# Editing a nanobody against a HicB-family antitoxin

The target is a HicB-family antitoxin from Pseudomonadota, part of a bacterial toxin-antitoxin system. The site combines the face of a helix with neighboring strands and a loop, presenting hydrophobic side chains, acidic groups and exposed backbone.

Target sequence: MLSYPAKILKDGDFFLVSFRDFYHEEPVTQGGTYEEALAMAADWLLSVATIAKEKQEELPQPSQAKN

Starting nanobody: QVQLVESGGGLVQAGGSLRLSCAASGLTSIIRGMAWFRRAPGKEREFVAAILLLGDSTYYADSVKGRFTISRDHAKNTVSLQMNSLRPEDTAVYYCAAAISNTVRGIGNPERYEYWGQGTRVTVSA

In silico complex, binder last:
Amino acid sequence: MLSYPAKILKDGDFFLVSFRDFYHEEPVTQGGTYEEALAMAADWLLSVATIAKEKQEELPQPSQAKN
Amino acid sequence: QVQLVESGGGLVQAGGSLRLSCAASGLTSIIRGMAWFRRAPGKEREFVAAILLLGDSTYYADSVKGRFTISRDHAKNTVSLQMNSLRPEDTAVYYCAAAISNTVRGIGNPERYEYWGQGTRVTVSA
Repeated sequence: MLSYPAKILKDGDFFLVSFRDFYHEEPVTQGGTYEEALAMAADWLLSVATIAKEKQEELPQPSQAKN
Repeated sequence: QVQLVESGGGLVQAGGSLRLSCAASGLTSIIRGMAWFRRAPGKEREFVAAILLLGDSTYYADSVKGRFTISRDHAKNTVSLQMNSLRPEDTAVYYCAAAISNTVRGIGNPERYEYWGQGTRVTVSA
């Protein structure tokens, strides 16, 4: 089980989720609350893993979380 | 795998309307957004419209706002693009795209979409 650090930042009415290891840390999912954003972060990572397995591609090595 | 099949393209006179449909099949439970892009001859792919499937939020390119409507049918796993007041500059191949991302950020960037249909041709004559 790989663990990727996530960044969650409020932007207007949404909490945006980004991962430094994916898409140059651009936001990839969001939630209407912090708790929803955490759930969407996990959902997004599971979907990424599913696609990687489907395409027989490896995931990037996780970065270490800051502080 | 997810497969996307577009339909509804054709020839129409300026001022007319067309309705495009995109049917999704396969592992559709991971899809969080769907969009339409278009490519005119000699041009890059251009974002047209998108819908975020959790909440049905819709987004449009400025060039089509007020004329095009994206919608989906929850029962049929289909997304449609109603195109009204068509102009010759709307002539293009229209592509359905699907993404696992659930965010407006990057919604117009084709690199953010993991799955693509083969396209349906729309020709708008003067």

Nanobody numbering is sequential rather than following an antibody scheme. All structures and binding changes here are predictions, not measurements. Each mutant is built on and compared with the baseline, the best design so far.

## E114M+Y115H

In the nanobody's CDR3, Glu114 and Tyr115 both touch target Ile51 and hydrogen-bond to target Tyr23 and Glu54, respectively. What happens with methionine and histidine?

Predicted affinity decreases, and no reliable binding pose emerges. Losing those hydrogen bonds may be responsible.

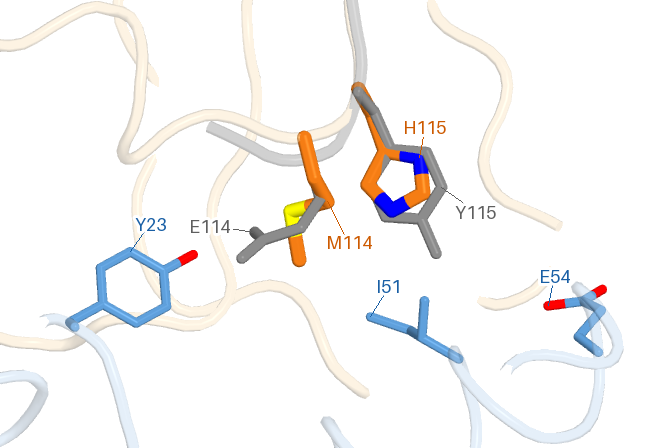
E114M+Y115H, with old side chains gray, new ones orange, and target Tyr23, Ile51 and Glu54 blue. In every panel, a dashed line is a polar contact in that particular model; a bond that most other predictions lack is treated as absent in the text.

## T103V+R105F

CDR3's Thr103 lies along target Val28, Thr29 and Gln30, hydrogen-bonding to the last. Nearby Arg105 forms a salt bridge with target Asp11 and touches Leu16 and Pro27. How do two nonpolar replacements fare?

The mutant outperforms in silico and becomes the baseline. Val103 contacts target Pro27, Val28 and Thr29, Phe105 rests against Glu26 and Pro27, and binder Ser101 gains a hydrogen bond to target Trp44. Nonpolar packing around the proline plausibly outweighs the lost polar contacts.

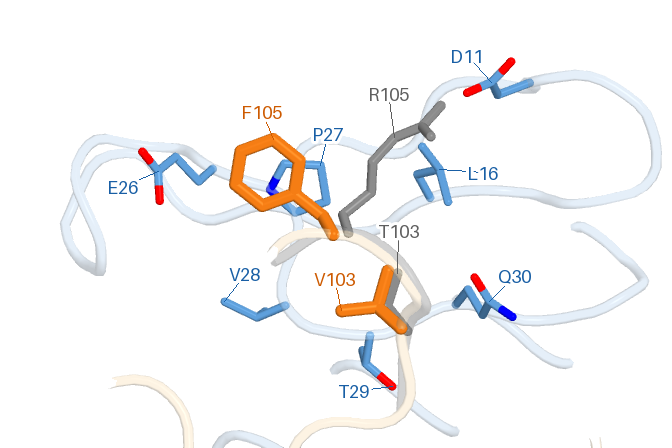
T103V+R105F beside target Asp11, Leu16 and Glu26 through Gln30.

## I100W+E114W

CDR3's Ile100 nestles among target Trp44, Ser47, Val48 and Ile51, the last also touched by binder Glu114. What do two tryptophans do here?

They are expected to reduce affinity sharply, and the pose becomes uncertain. Their large rings may crowd the helix.

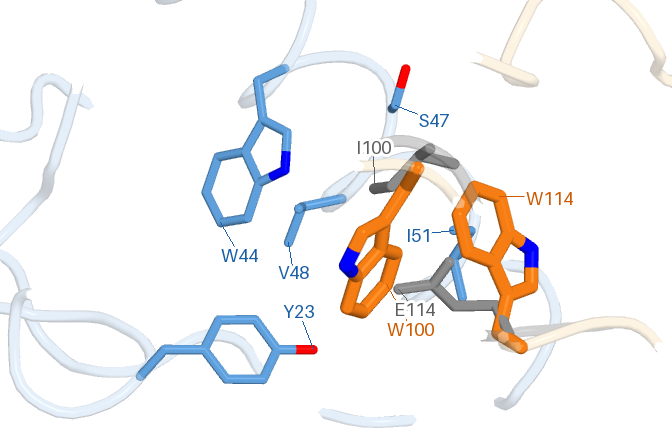
I100W+E114W near target Trp44, Ser47, Val48 and Ile51.

## I100K

What if only Ile100 changes, presenting lysine to those four helix residues?

Predicted affinity falls steeply, with no dependable pose. A charge is probably costly to bury in this largely hydrophobic patch.

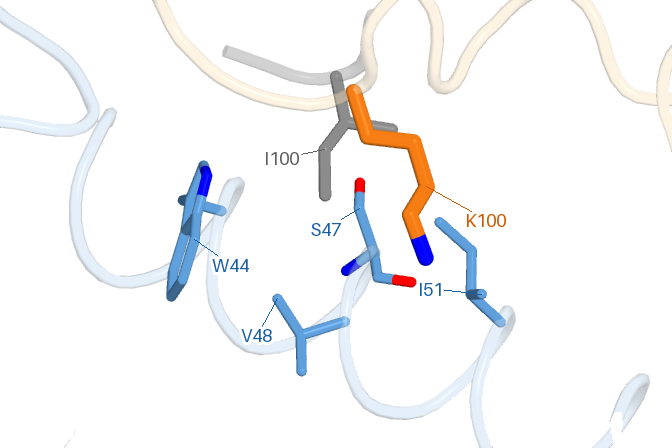
I100K laid onto the baseline pose, with target Trp44, Ser47, Val48 and Ile51.

## T28I+N109R

Neither Thr28 in CDR1 nor Asn109 in CDR3 consistently touches the target. Does swapping them for isoleucine and arginine matter?

The pair is predicted to strengthen binding and is carried forward. Arg109 forms a salt bridge with target Glu26, and framework Gln1 now packs against target Glu54. Ile28 makes no steady contact, so the charge pair is the likelier explanation, though it is not isolated.

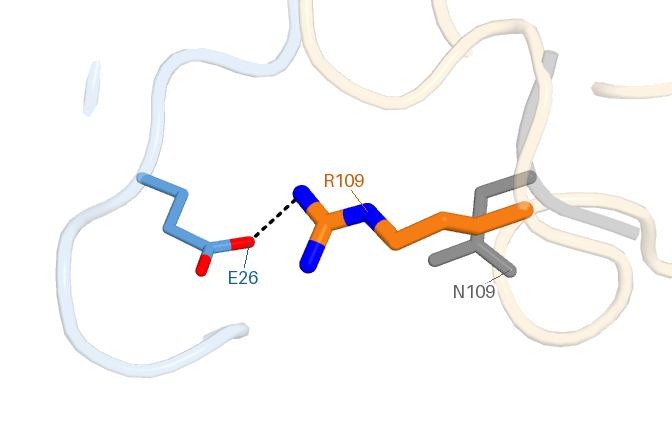
N109R with target Glu26.

## I30Y+R109N

CDR1's Ile30 touches target Ser47 and Ile51, while binder Arg109 pairs with target Glu26. What follows from introducing tyrosine and restoring asparagine?

This mutant underperforms badly in silico. Tyr30 meets target Leu46, Ser47 and Thr50 but leaves Ile51, and the salt bridge disappears. Either change could contribute.

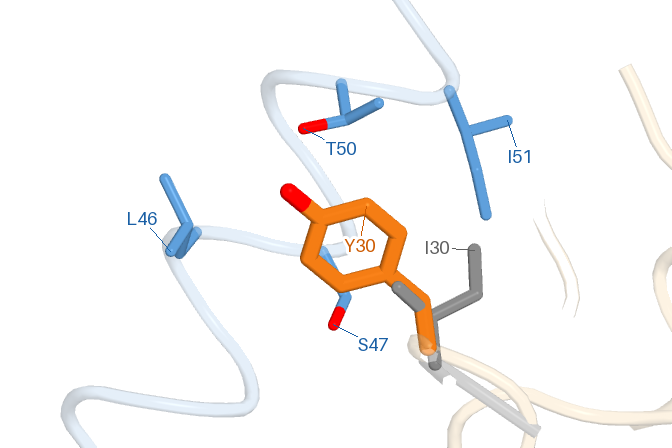
I30Y beside target Leu46, Ser47, Thr50 and Ile51.

## F105H+R109H

The nanobody's Phe105 covers target Glu26 and Pro27, and its Arg109 pairs with that glutamate. How does histidine do at both positions?

Predicted affinity is about unchanged, so the baseline stays. His105 touches target Leu16 and Pro27, His109 has no steady partner, and binder Glu114 gains a backbone hydrogen bond to target Lys55. Histidine may preserve ring packing on the proline, while the salt bridge seems dispensable or compensated.

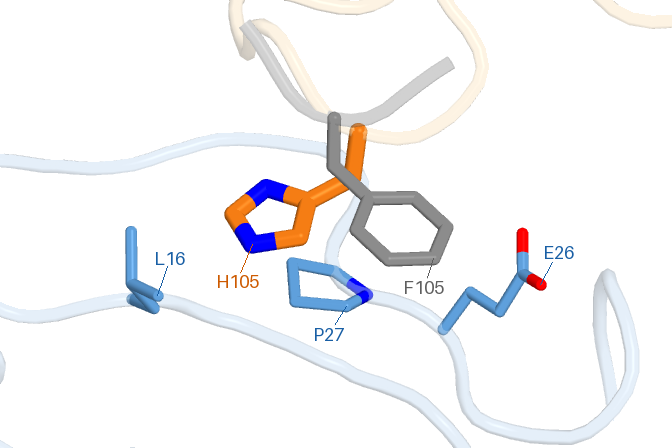
F105H near target Leu16, Glu26 and Pro27.

## V103S

In the current baseline, binder Val103 spans target Pro27 through Gln30. What does a smaller, polar serine do?

It is predicted to weaken binding greatly. Ser103 reaches only target Val28 and Thr29. Binder Asn102 gains a backbone hydrogen bond with target Gln30, but binder Gln1 and Ile30 lose packing against the helix. A branched side chain probably helps seat the loop.

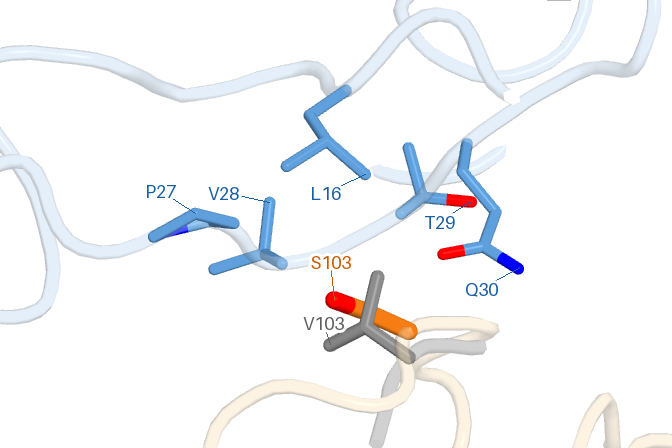
V103S alongside target Pro27, Val28, Thr29 and Gln30.

## R32S+N102H

CDR1's Arg32 forms a salt bridge with target Asp43. CDR3's Asn102 makes backbone hydrogen bonds to target Val28 and Gln30 and touches Thr29. What if they become serine and histidine?

Computed affinity decreases markedly, and the nanobody cannot be placed reliably. A lost charge pair, disturbed strand pairing or both could explain it.

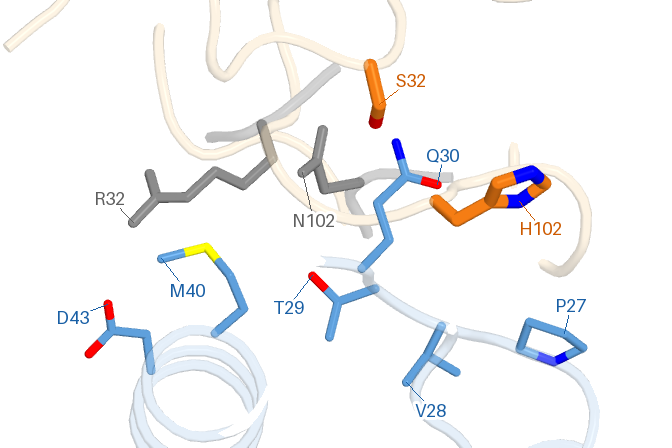
R32S+N102H with target Val28, Thr29, Gln30 and Asp43.

## E111W+E114W

In CDR3, Glu111 only grazes target Tyr23, whereas Glu114 hydrogen-bonds to it and touches target Ile51. How do tryptophans compare?

They underperform by a wide margin in silico, leaving no trustworthy pose. Excess bulk is a possible cause.

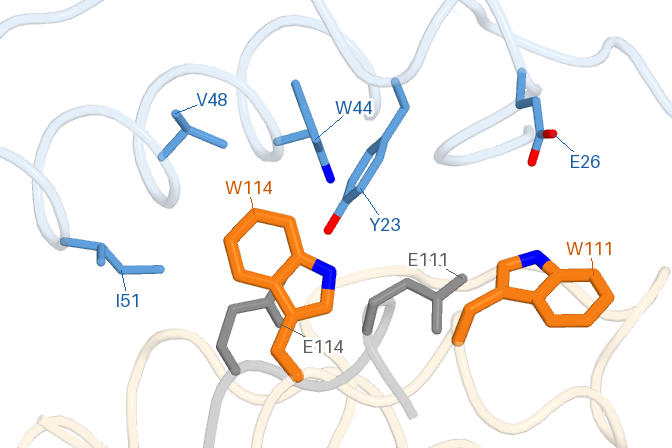
E111W+E114W near target Tyr23, Glu26 and Ile51.

## G33R

Gly33 in CDR1 has no steady target contact. Does a long, charged arginine change anything?

Predicted affinity stays roughly level, and the substitution is not kept. Arg33 finds no lasting partner either, which may explain the indifference, although binder Ser101 loses its hydrogen bond to target Trp44.

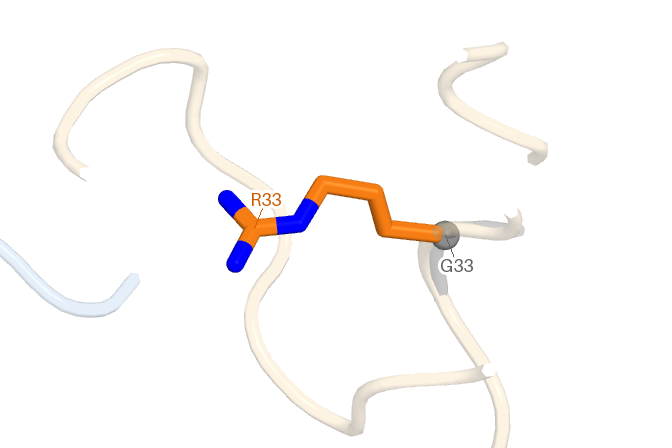
G33R, with no target residue close enough to draw.

## S101Q+Y115G

Binder Ser101 hydrogen-bonds to target Trp44 and the Val28 backbone, while binder Tyr115 engages target Ile51 and Glu54. What comes of lengthening one side chain and removing the other?

A large drop in affinity is predicted, and the pose is unresolved. Glutamine may not fit serine's space, and glycine cannot replace tyrosine's packing.

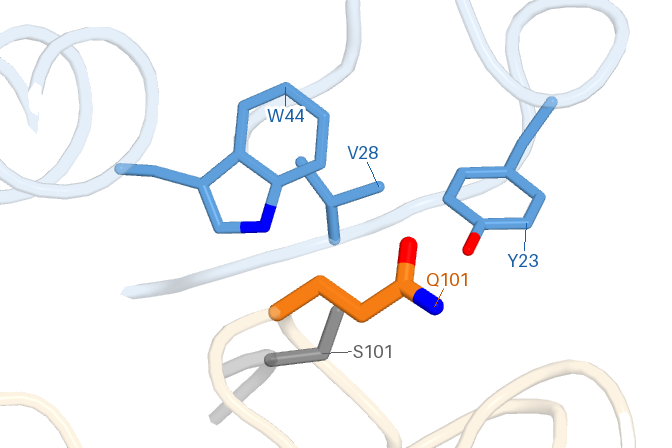
S101Q laid onto the baseline pose, with target Tyr23, Val28 and Trp44.

## I30F+S101W

Binder Ile30 leans on target Ser47 and Ile51, and binder Ser101 sits between target Val28 and Trp44. How are aromatic replacements received?

They are expected to reduce affinity substantially. No convincing pose forms, so crowding at either position is only an inference.

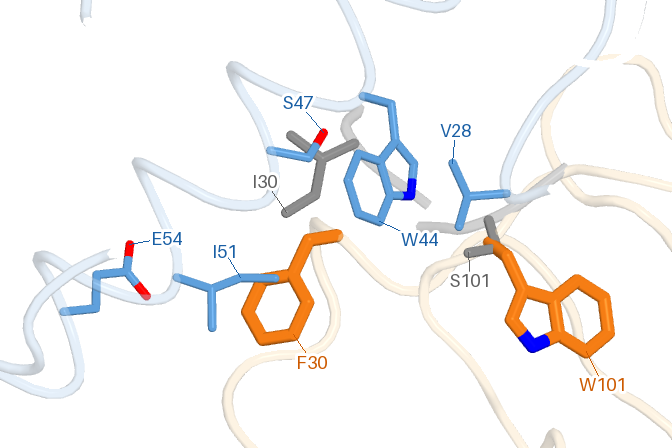
I30F+S101W beside target Val28, Trp44, Ser47 and Ile51.

## R32L+F105H

Binder Arg32 pairs with target Asp43, and binder Phe105 contacts target Glu26 and Pro27. What about leucine and histidine?

The mutant is predicted to weaken binding severely and has no settled pose. Since His105 is tolerated alongside R109H, suspicion falls on losing the Arg32 salt bridge.

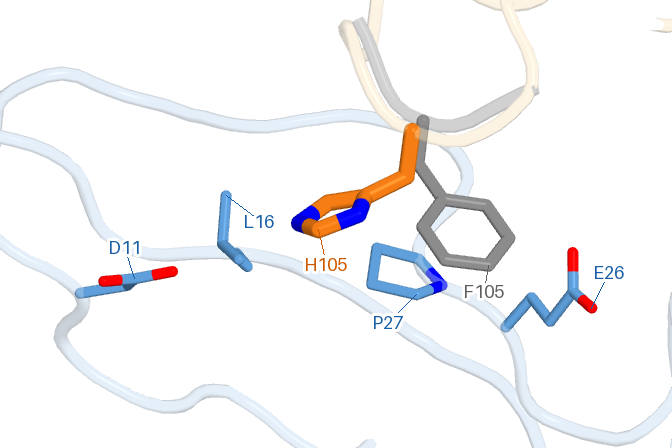
F105H with target Asp11, Leu16, Glu26 and Pro27.

## V103Y+R112P

Binder Val103 lines the target strand. CDR3's Arg112 touches target Tyr23, pairs with Glu26 and hydrogen-bonds to the Pro27 backbone. What do tyrosine and proline bring?

Predicted affinity plunges, with no clear pose. Tyrosine may be too large, while proline removes a charge and could distort the loop.

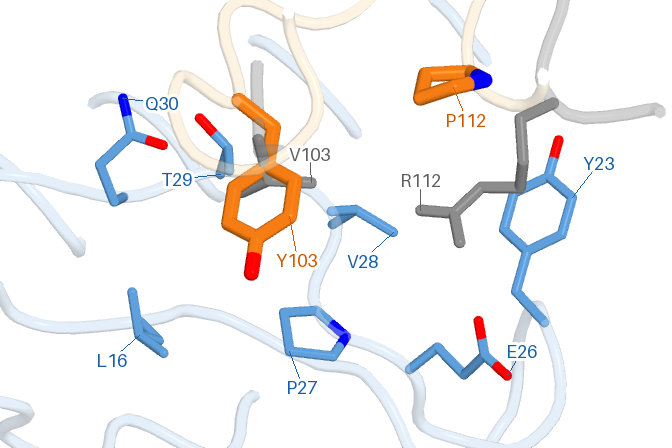
V103Y+R112P near target Tyr23 and Glu26 through Gln30.

## A99G

CDR3's Ala99, next to Ile100, makes no consistent target contact. Does removing its methyl group register?

The substitution is expected to enhance affinity and joins the baseline. Gly99 has no steady contact either, and binder Glu114 loses its hydrogen bond to target Tyr23, so contacts do not explain the gain. Glycine might let the loop settle more comfortably.

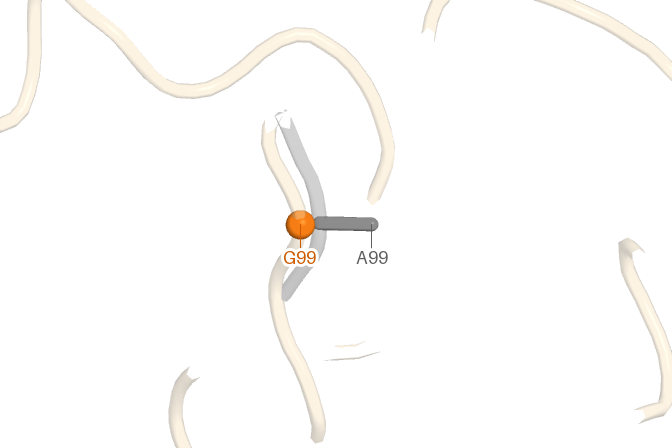
A99G, with no target residue near enough to show.

## F105R

Binder Phe105 still rests on target Glu26 and Pro27. What happens when it alone reverts to arginine?

Predicted affinity decreases sharply. Arg105 regains the salt bridge to target Asp11 and touches Pro27, but binder Ser101 and Tyr115 lose packing against target Val28 and Glu54, respectively. A ring appears to suit this spot better than a charge.

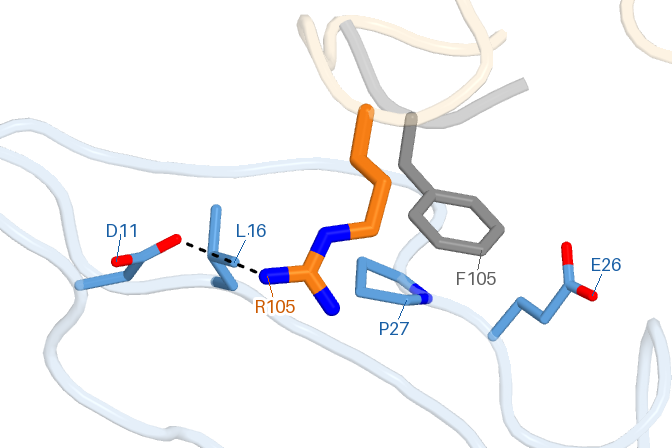
F105R beside target Asp11, Leu16, Glu26 and Pro27.

## V103T+F105R

Together, binder Val103 and Phe105 cover target Glu26 through Thr29. What if both revert?

The mutant underperforms in silico, though less severely than F105R alone. Thr103 recovers its hydrogen bond to target Gln30, and Arg105 contacts target Asp11, Leu16 and Pro27. Threonine, branched like valine, may partly cushion arginine's cost through that bond.

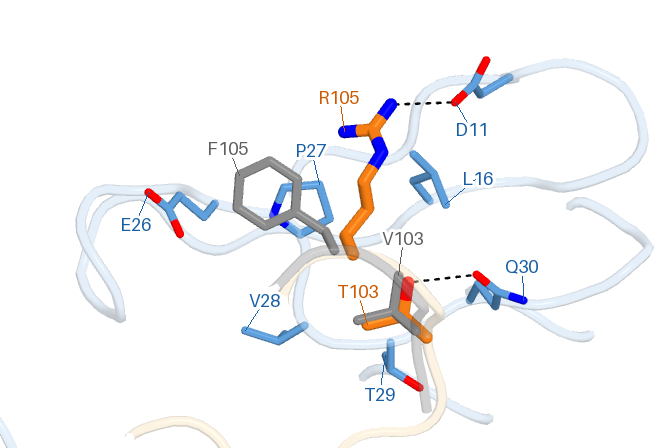
V103T+F105R with target Asp11, Leu16, Pro27 and Gln30.

## T28I+A99G+T103V+R105F+N109R and the target's preferences

The best design overall carries these five substitutions. It far outperforms the starting nanobody in silico, with a moderately confident modelled interface.

Final sequence: QVQLVESGGGLVQAGGSLRLSCAASGLISIIRGMAWFRRAPGKEREFVAAILLLGDSTYYADSVKGRFTISRDHAKNTVSLQMNSLRPEDTAVYYCAAGISNVVFGIGRPERYEYWGQGTRVTVSA

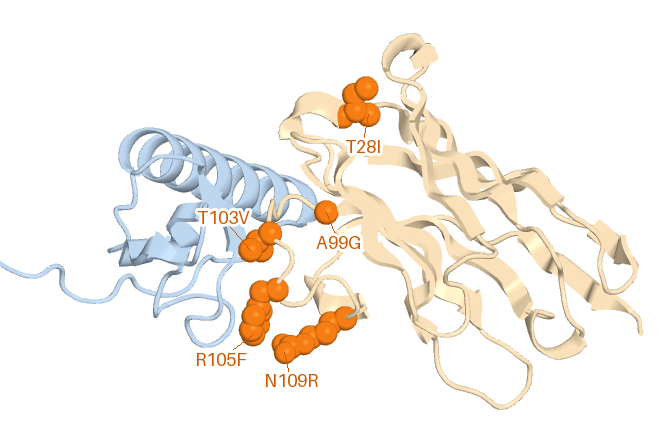
The final complex, with the target pale blue, the nanobody pale orange and side chains that differ from the start as orange spheres.

Against the target helix, the predictions favor a moderately sized hydrophobic residue, isoleucine, at binder position 100. Along the target's strand and loop, they favor a compact, branched side chain at 103 and a ring at 105 against target Pro27. Glycine is preferred at 99, for reasons the contacts leave open.

Evidence from paired substitutions is less direct. It supports keeping the nanobody's small Ser101 and its Asn102 at the target's Val28 backbone, and its Ile30, Glu114 and Tyr115 around target Ile51. It also supports binder Arg32 facing target Asp43 and binder Arg112 facing target Glu26, with Arg109 a possibly helpful but replaceable second partner.

The predictions disfavor lysine at binder position 100, serine at 103 and arginine at 105, despite the salt bridge that arginine makes. Large aromatics at 30, 100, 101, 103, 111 and 114 also warrant caution: every mutant introducing one underperforms in silico, although each carries a second substitution.